User: The target is a pentapeptide repeat protein from Hoeflea: MTKLIQASIAAIISLSFSNAAMAACSDPLGPKVDWSGCDKNHAYLTSADLTGADLTGANLYAANLYNADLGGADLRRADLTYANLMDAYLYGADMTDAIWTDGRLCAANSIGVCK

The starting antibody Fv, numbered sequentially along each chain, is: VH: EVKLEESGGGLVQPGGSMKLSCAASGFEFSRYIMDWVRQSPEKGLEWVAEIWFKSANYAIHYAESVKGRFTVSRDDSKSSVYLQMNSLRAEDTGIYYCSGGLGKYWGQGTLVTVSA VL: QVVLTQSPGIMSASPGEKVTITCSASSSVLMVYWFQQKPGTSPKLWIYSTSNLASGVPARFRGSGSGTSYSLTISRMEAEDAATYYCQQHDRGSTTFGGGTKLEIK

The two are predicted to dock like this:
């Protein structure tokens, strides 16, 4: 631990900015939460209210989003490979360039549906 | 209607090489992860390889049993995925399926027999 | 590599019997998919994400489990359910199948 001081100074500055980003990724679920770029691999999000959330570039691999409300969420470039979106509400969600639950790359203008 | 059609199988001697092809139609092939899966009476279904799409830099993963011997590739302009098999062994014998959509779509398979 | 062990390897059931097929993982896995295969045909996706029935799968089928222990259950066996069932797990860059369970009708 103490033997990493020089890399730690750069890492401490990065960790300070990463702490702000990690604080965003540690923010509790809720409407409009900013989880952009966050690692939510396998997250248990059944029936979660993620209305309007920023999930841009989030890792949601194998996340359980059963019955989640993702209305208006920004899912652009999110990885949803193997995620469970059964009964999820997706009206207005932007899934452009997301990797869909069946390994499909969503097309441009994937609003409410992965095209 | 989605179709996946494998070809290129046949009889080959141990140590030999063979290239399998899979032609796809009826879906937006270039946006799907594609897999090769094989089947033998002794081992049942065995995943062989996956290849991702262009925006993921065509990321590739192999089963440990085939690493260094098999090469998967794709040609999005022909809606086709390929499996180059080198240094073939008797245990590589089986029916080879291409699959897409994480098991949503399957071809009929092509038989590869590795026997002296 | 995660090893999936299915049990039993072969079983028979009479019409109307409850059937349970198990899939045990050598280490904890994310989820399990199930495939049905009848002789001379390609596998079909049967259950995805552990518990979700694929389109057209009869409601008598149920998937469950977590961690290292998963099962496929048929509440009442029908003749058409005779097939081989394979479980499968996915982890980034590593996909493995179980050895299969051949289910026969008595």
């Amino acid at each position: 631990m103490t033997k990493l001081i020089q890399a730690s100074i750069a890492a401490i500055i990065s960790l300070s900015f990463s702490n702000a980003a990690m604080a965003a990724c540690s923010d509790p679920l809720g409407p409009k939460v900013d989880w952009s770029g966050c690692d939510k691999n396998h997250a248990y999000l059944t029936s979660a209210d993620l209305t309007g959330a920023d999930l841009t570039g989030a890792n949601l691999y194998a996340a359980n989003l059963y019955n989640a409300d993702l209305g208006g969420a920004d899912l652009r470039r999110a990885d949803l490979t193997y995620a469970n979106l059964m009964d999820a509400y997706l009206y207005g969600a932007d899934m452009t360039d997301a990797i869909w639950t069946d390994g499909r790359l969503c097309a441009a203008n994937s609003i409410g549906v992965c095209k | 209607e989605v179709k996946l059609e494998e070809s290129g199988g046949g009889l080959v001697q141990p140590g030999g090489s063979m290239k399998l092809s899979c032609a796809a139609s009826g879906f937006e092939f270039s946006r799907y992860i594609m897999d090769w899966v094989r089947q033998s009476p002794e081992k049942g279904l065995e995943w062989v390889a996956e290849i991702w799409f262009k925006s993921a830099n065509y990321a590739i993963h192999y089963a440990e049993s085939v690493k260094g011997r098999f090469t998967v590739s794709r040609d999005d302009s022909k809606s086709s995925v390929y499996l180059q098999m080198n240094s073939l062994r008797a245990e590589d014998t089986g029916i080879y399926y291409c699959s897409g959509g994480l098991g949503k779509y399957w071809g009929q398979g092509t038989l590869v027999t590795v026997s002296a | 590599q995660v090893v999936l062990t299915q049990s039993p390897g072969i079983m028979s059931a009479s019409p109307g019997e409850k059937v349970t097929i198990t899939c045990s993982a050598s280490s904890s896995v994310l989820m399990v998919y199930w495939f049905q295969q009848k002789p001379g045909t390609s596998p079909k996706l049967w259950i995805y994400s552990t518990s979700n029935l694929a389109s057209g799968v009869p409601a008598r089928f149920r998937g469950s489990g977590s961690g290292t222990s998963y099962s496929l259950t048929i509440s009442r066996m029908e003749a058409e359910d005779a097939a081989t069932y394979y479980c499968q797990q996915h982890d980034r860059g590593s996909t493995t199948f179980g050895g299969g369970t051949k289910l026969e009708i008595k």

Model: All structures and binding outcomes here are model predictions, and none is a measurement.

User: What does VH Leu102→His, in CDR-H3, do?

Model: It scores level with the starting design, which remains the parent sequence. Leucine packs against the target's Tyr82, Asp102 and Gly103. Histidine trades Gly103 for Thr81 and hydrogen-bonds to Tyr82, while VL Met31 picks up target Asn64 and Asn84. The gains and losses appear to cancel.

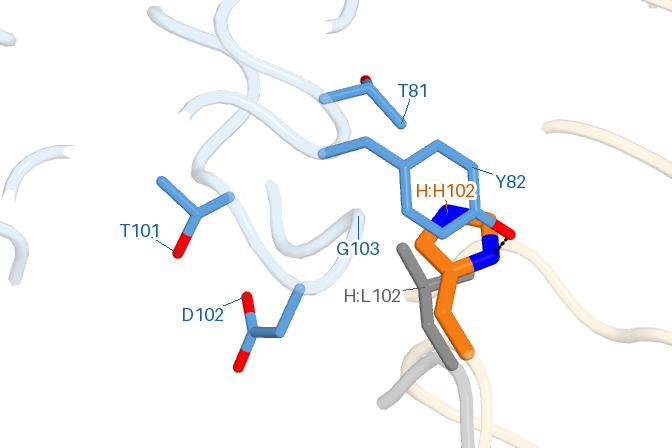
VH Leu102→His near target Tyr82 and Asp102, with the old side chain gray, the new one orange and target residues blue. Throughout, dashed lines are the polar contacts of just the one model drawn; the text counts only contacts that most of the models share.

User: And VH Arg31→Glu, in CDR-H1?

Model: This swap scores below the parent sequence. Arginine packs on target Leu105 and hydrogen-bonds to its backbone through both main chain and side chain. Glutamate cannot act as that side-chain donor, which may explain the drop, but the variant's pose is too uncertain to tell.

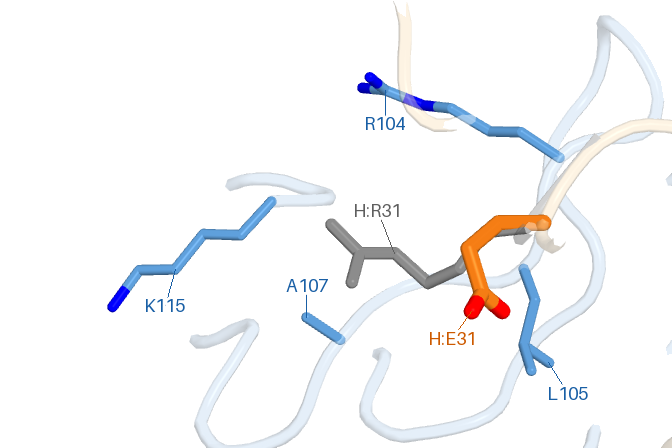
VH Arg31→Glu beside target Arg104, Leu105 and Lys115.

User: How does VL Asp91→Tyr, in CDR-L3, fare?

Model: It is predicted to stabilize the complex greatly and becomes the parent sequence. Aspartate only grazes target Tyr61, whereas tyrosine packs against target His42. Elsewhere, VL Met31 gains the target's Asn64 and Asn84, and VL Tyr48 gains Met86. The aromatic ring probably supplies a packing surface that the short acid lacks.

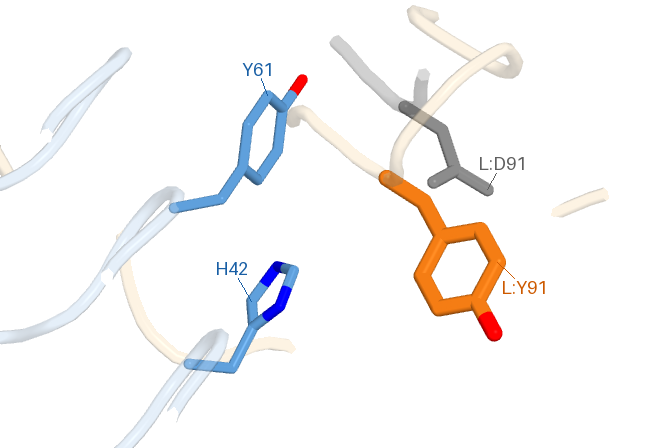
VL Asp91→Tyr with target His42 and Tyr61.

User: What about VH Gly101→Arg, in CDR-H3?

Model: That scores far below the parent sequence, so glycine stays. Glycine just brushes target Asp102, and an arginine might seem a natural partner for that acid. However, the variant has no reliable pose, so contacts cannot explain the loss.

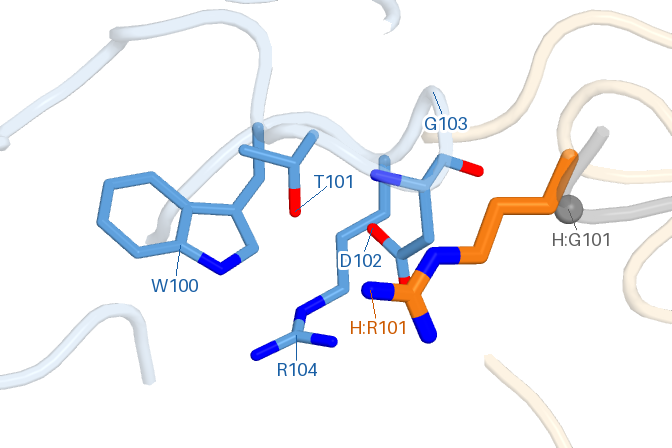
VH Gly101→Arg laid onto the earlier design's pose, near target Thr101, Asp102 and Gly103.

User: What happens with VL Tyr33→Glu, in CDR-L1?

Model: The prediction is a strongly destabilized complex. The tyrosine packs against target Tyr82, and with glutamate the model cannot place the antibody with confidence. Replacing an aromatic neighbor with a charge that is costly to bury is a plausible cause.

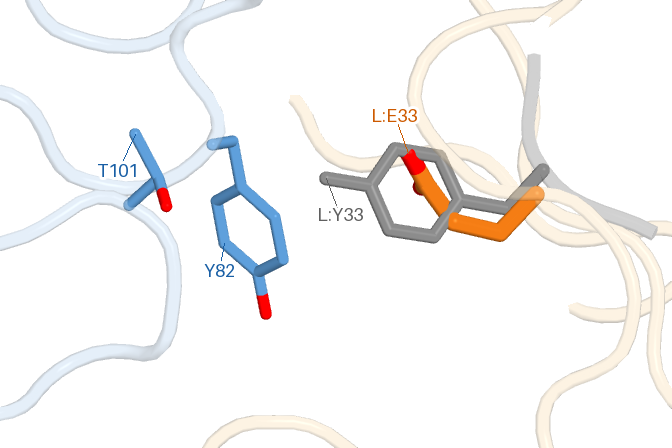
VL Tyr33→Glu beside target Tyr82 and Thr101.

User: Suppose the next round makes VL Arg92→Gly, in CDR-L3.

Model: It scores below the parent sequence. Arginine hydrogen-bonds to the target's Asn59, packs on Tyr61 and forms a salt bridge with Asp79. Glycine gives all this up for a faint touch on His42, and VL Tyr48 loses target Met86. This swap alone cannot show which contact matters.

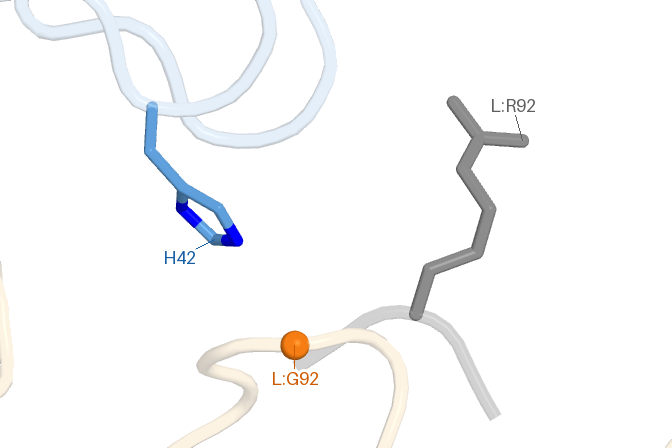
VL Arg92→Gly near target His42, with the old binder laid onto the new pose.

User: And VL Arg92→Ile?

Model: Isoleucine scores above the parent sequence and is carried forward. It also loses the links to target Asn59 and Asp79, but still packs on Tyr61, and VH Phe53 gains target Arg104. Read alongside glycine, this suggests that covering the Tyr61 ring matters more here than making polar bonds.

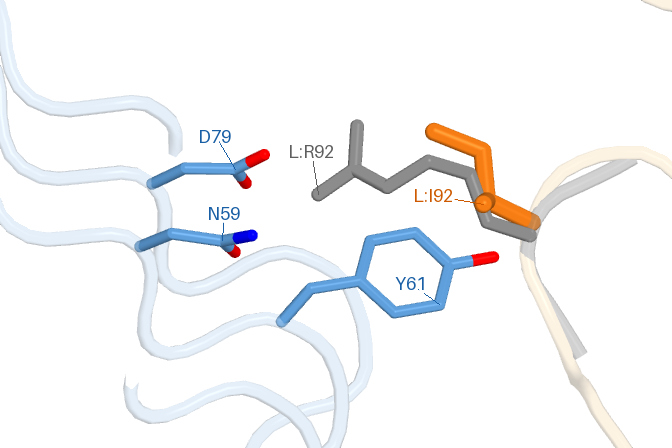
VL Arg92→Ile with target Asn59, Tyr61 and Asp79.

User: What does VH Leu102→His do in this parent sequence?

Model: This time it is predicted to destabilize the complex severely, so leucine stays. Both residues pack on the target's Thr81, Tyr82, Asp102 and Gly103. Histidine adds a hydrogen bond to the Thr101 backbone, while VH Phe53 loses target Arg104. These changes hardly account for so large a drop, but a swap that is neutral in one background can evidently be costly in another.

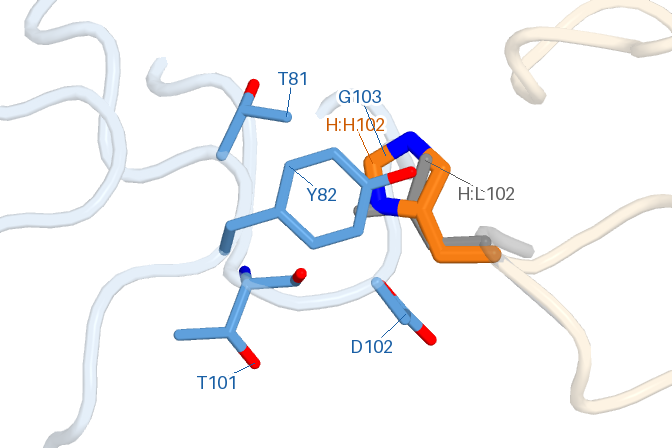
VH Leu102→His among target Thr81, Tyr82, Thr101, Asp102 and Gly103.

User: How about VH Trp52→Arg, in CDR-H2?

Model: The swap is predicted to stabilize the complex, giving a new parent sequence. Tryptophan lies against the target's Tyr61, Asp79, Thr81 and Ile99. Arginine exchanges that packing for a salt bridge with Asp79, and VL His90 now packs on Tyr61. Asp79 has lost its earlier partner, VL Arg92, so supplying another probably helps.

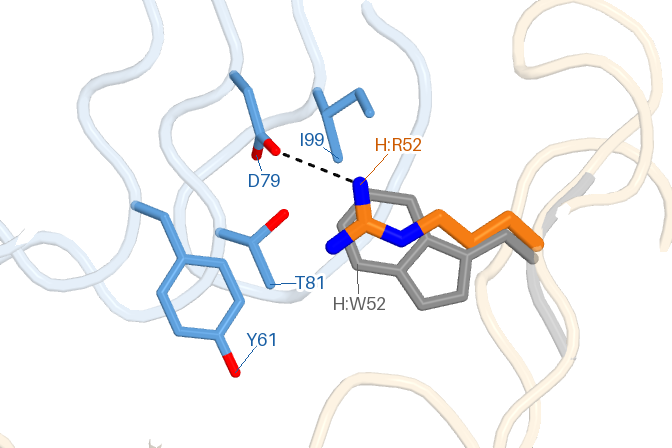
VH Trp52→Arg with target Tyr61, Asp79, Thr81 and Ile99.

User: What comes of VL Thr95→Ser, in CDR-L3?

Model: Serine scores below the parent sequence. Threonine only skims target Tyr61, and serine makes no lasting contact, although VL His90 gains a hydrogen bond to target Tyr82. The contacts explain little; threonine's extra methyl group may help shape the loop.

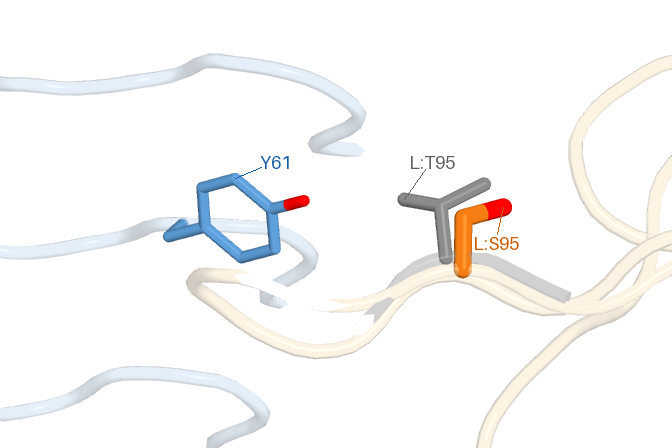
VL Thr95→Ser near target Tyr61.

User: And VH Tyr32→Glu, in CDR-H1?

Model: It falls far below the parent sequence. Like tyrosine, glutamate packs on target Arg104, but no salt bridge appears. The backbone hydrogen bond between VH Ile33 and target Gly103 disappears, VL Leu30 shifts from target His42 toward Ala62, and VH Arg52 gains target Ile99. The ring may be needed to hold CDR-H1 in register with the target strand.

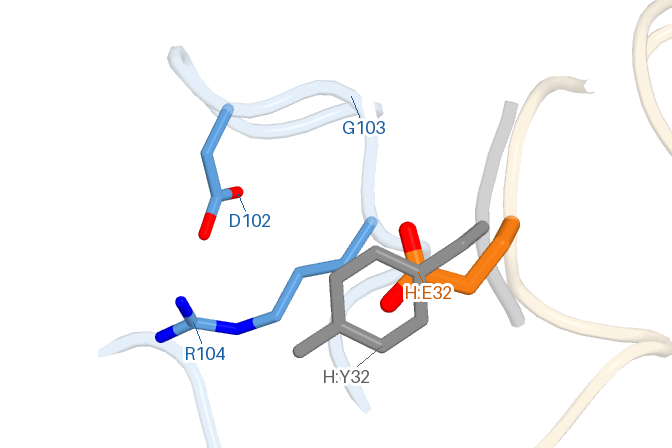
VH Tyr32→Glu beside target Asp102, Gly103 and Arg104.

User: What is the result of VH Arg31→Leu?

Model: A large destabilization is predicted, and arginine stays. Leucine keeps the main-chain bond and packing with target Leu105, and removes a positive charge close to target Arg104. But it loses arginine's side-chain hydrogen bonds to the backbone of Leu105 and Lys115. Glutamate cannot donate those either, so they seem to outweigh the charge repulsion.

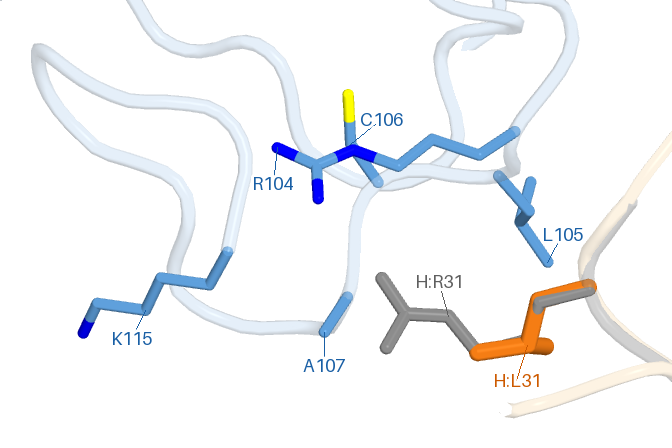
VH Arg31→Leu with target Arg104, Leu105 and Lys115.

User: How does VL Asn52→Gln, in CDR-L2, compare?

Model: Glutamine scores below the parent sequence. Both amides pack on target Met86, but only asparagine hydrogen-bonds to target Asn84. The extra methylene probably carries the amide out of position.

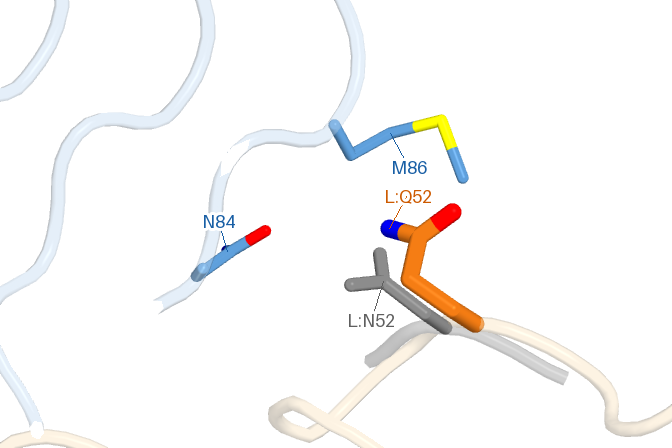
VL Asn52→Gln beside target Asn84 and Met86.

User: What about VL Met31→Thr, in CDR-L1?

Model: It is predicted to destabilize the complex. Methionine packs against the target's Ala62, Asn64 and Asn84, while threonine holds no consistent contact. The short, branched side chain apparently cannot reach across these loops.

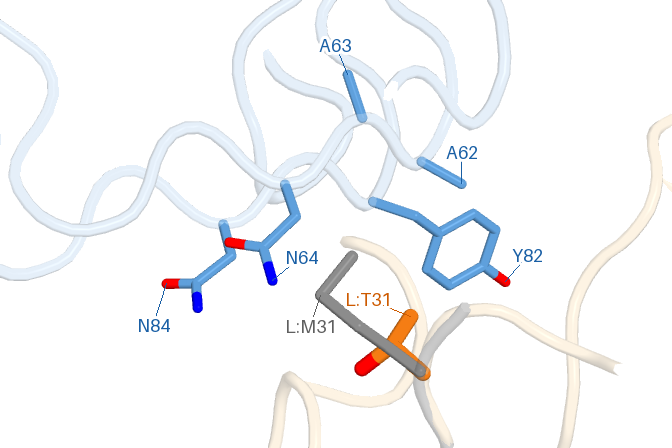
VL Met31→Thr among target Ala62, Asn64 and Asn84.

User: And VL Ser49→Gln, in CDR-L2?

Model: This one scores far below the parent sequence. Glutamine keeps serine's packing on target Asn84 and adds hydrogen bonds to the backbone of Tyr82 and Ala83, and VL His90 also bonds to Tyr82. Yet VL Leu30 loses target Tyr44, and VL Met31 loses target Asn64. The longer side chain may nudge CDR-L1 away, costing more than the new bonds return.

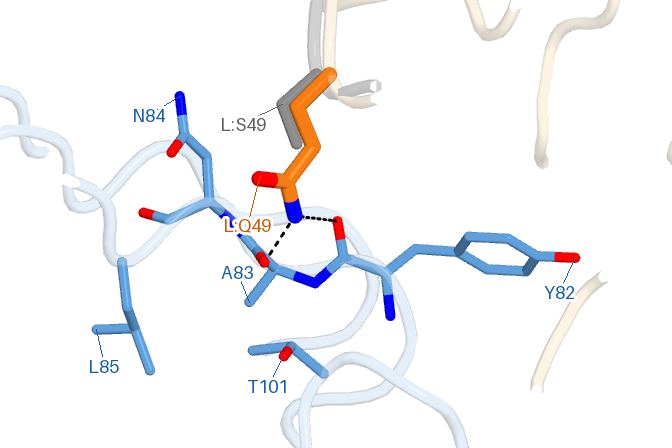
VL Ser49→Gln near target Tyr82, Ala83 and Asn84.

User: What does VH Gly101→Lys do?

Model: It scores about even with the parent sequence, so glycine is retained. Where glycine barely reaches target Asp102, lysine packs on it and forms a salt bridge. Meanwhile VH Lys104 loses its own bridge to that acid and is no longer close to target Arg104. One lysine seems simply to replace the other. Neither length nor positive charge alone, then, explains arginine's earlier result here, though that was in a different background.

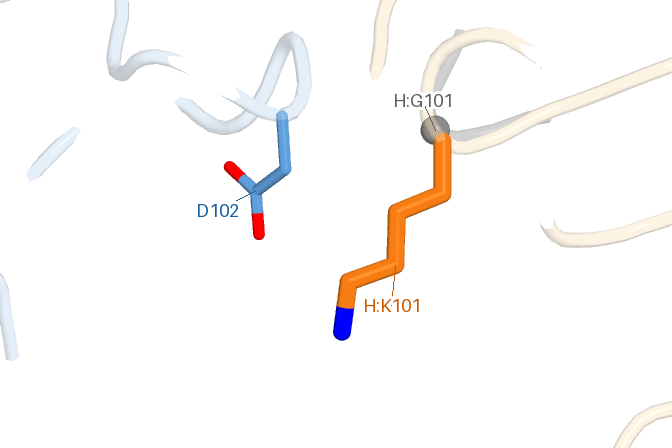
VH Gly101→Lys with target Asp102.

User: And VH Ile33→Tyr, in CDR-H1?

Model: The complex is predicted to be much less stable. Tyrosine keeps isoleucine's backbone bond and packing with target Gly103, and also reaches Thr81 and Ile99. However, VH Leu102 loses target Thr81, VL Leu30 loses target Tyr44, and VL His90 loses target Tyr61. The larger ring probably crowds its neighbors and shifts the fit.

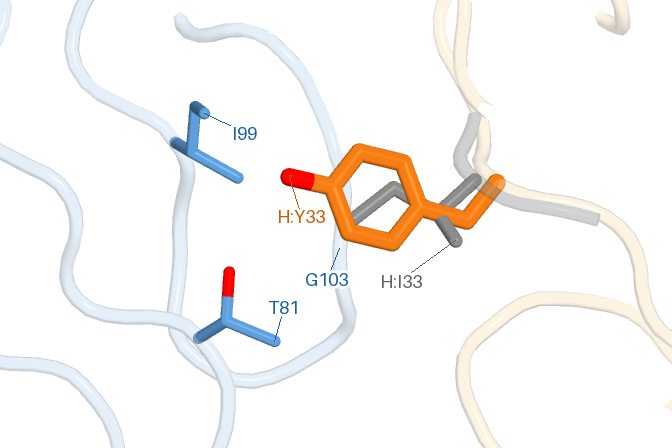
VH Ile33→Tyr among target Thr81, Ile99 and Gly103.

User: Which design comes out best overall?

Model: The one carrying VL Asp91→Tyr, VL Arg92→Ile and VH Trp52→Arg. It scores far above the start and has a confidently predicted interface.

Its sequence is: VH: EVKLEESGGGLVQPGGSMKLSCAASGFEFSRYIMDWVRQSPEKGLEWVAEIRFKSANYAIHYAESVKGRFTVSRDDSKSSVYLQMNSLRAEDTGIYYCSGGLGKYWGQGTLVTVSA VL: QVVLTQSPGIMSASPGEKVTITCSASSSVLMVYWFQQKPGTSPKLWIYSTSNLASGVPARFRGSGSGTSYSLTISRMEAEDAATYYCQQHYIGSTTFGGGTKLEIK

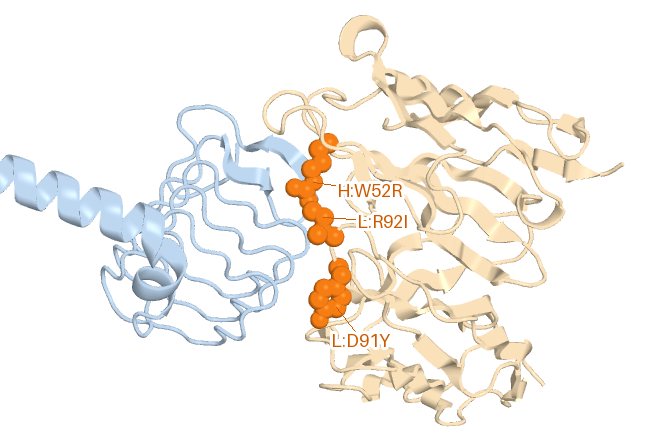
The whole final complex, with the target pale blue, the binder pale orange and side chains that differ from the start as orange spheres.

User: So what does this target want from a binder?

Model: The predictions favor a CDR-H1 that pairs backbone to backbone with the target strand at Gly103 and Leu105. That goes with a long hydrogen-bond donor at VH Arg31, a ring against target Arg104 at VH Tyr32, and a compact hydrophobic side chain at VH Ile33. They also favor a positive partner for each of two target acids: VH Arg52 for Asp79 and VH Lys104 for Asp102.

Across the target's loops, the model mostly prefers packing: aromatic VL Tyr91 on His42, aliphatic VL Ile92 on Tyr61, VL Tyr33 and VH Leu102 on Tyr82, and the long VL Met31 reaching Ala62, Asn64 and Asn84. Beside target Asn84, it favors short polar side chains, VL Ser49 and VL Asn52.

The predictions argue against replacing the contacting tyrosines with glutamate, trimming VL Met31, VL Ile92 or VL Thr95, enlarging VH Ile33 or VL Ser49, and putting arginine at VH position 101. An added hydrogen bond or salt bridge offers no predicted benefit in these rounds when it displaces contacts that other binder residues already make.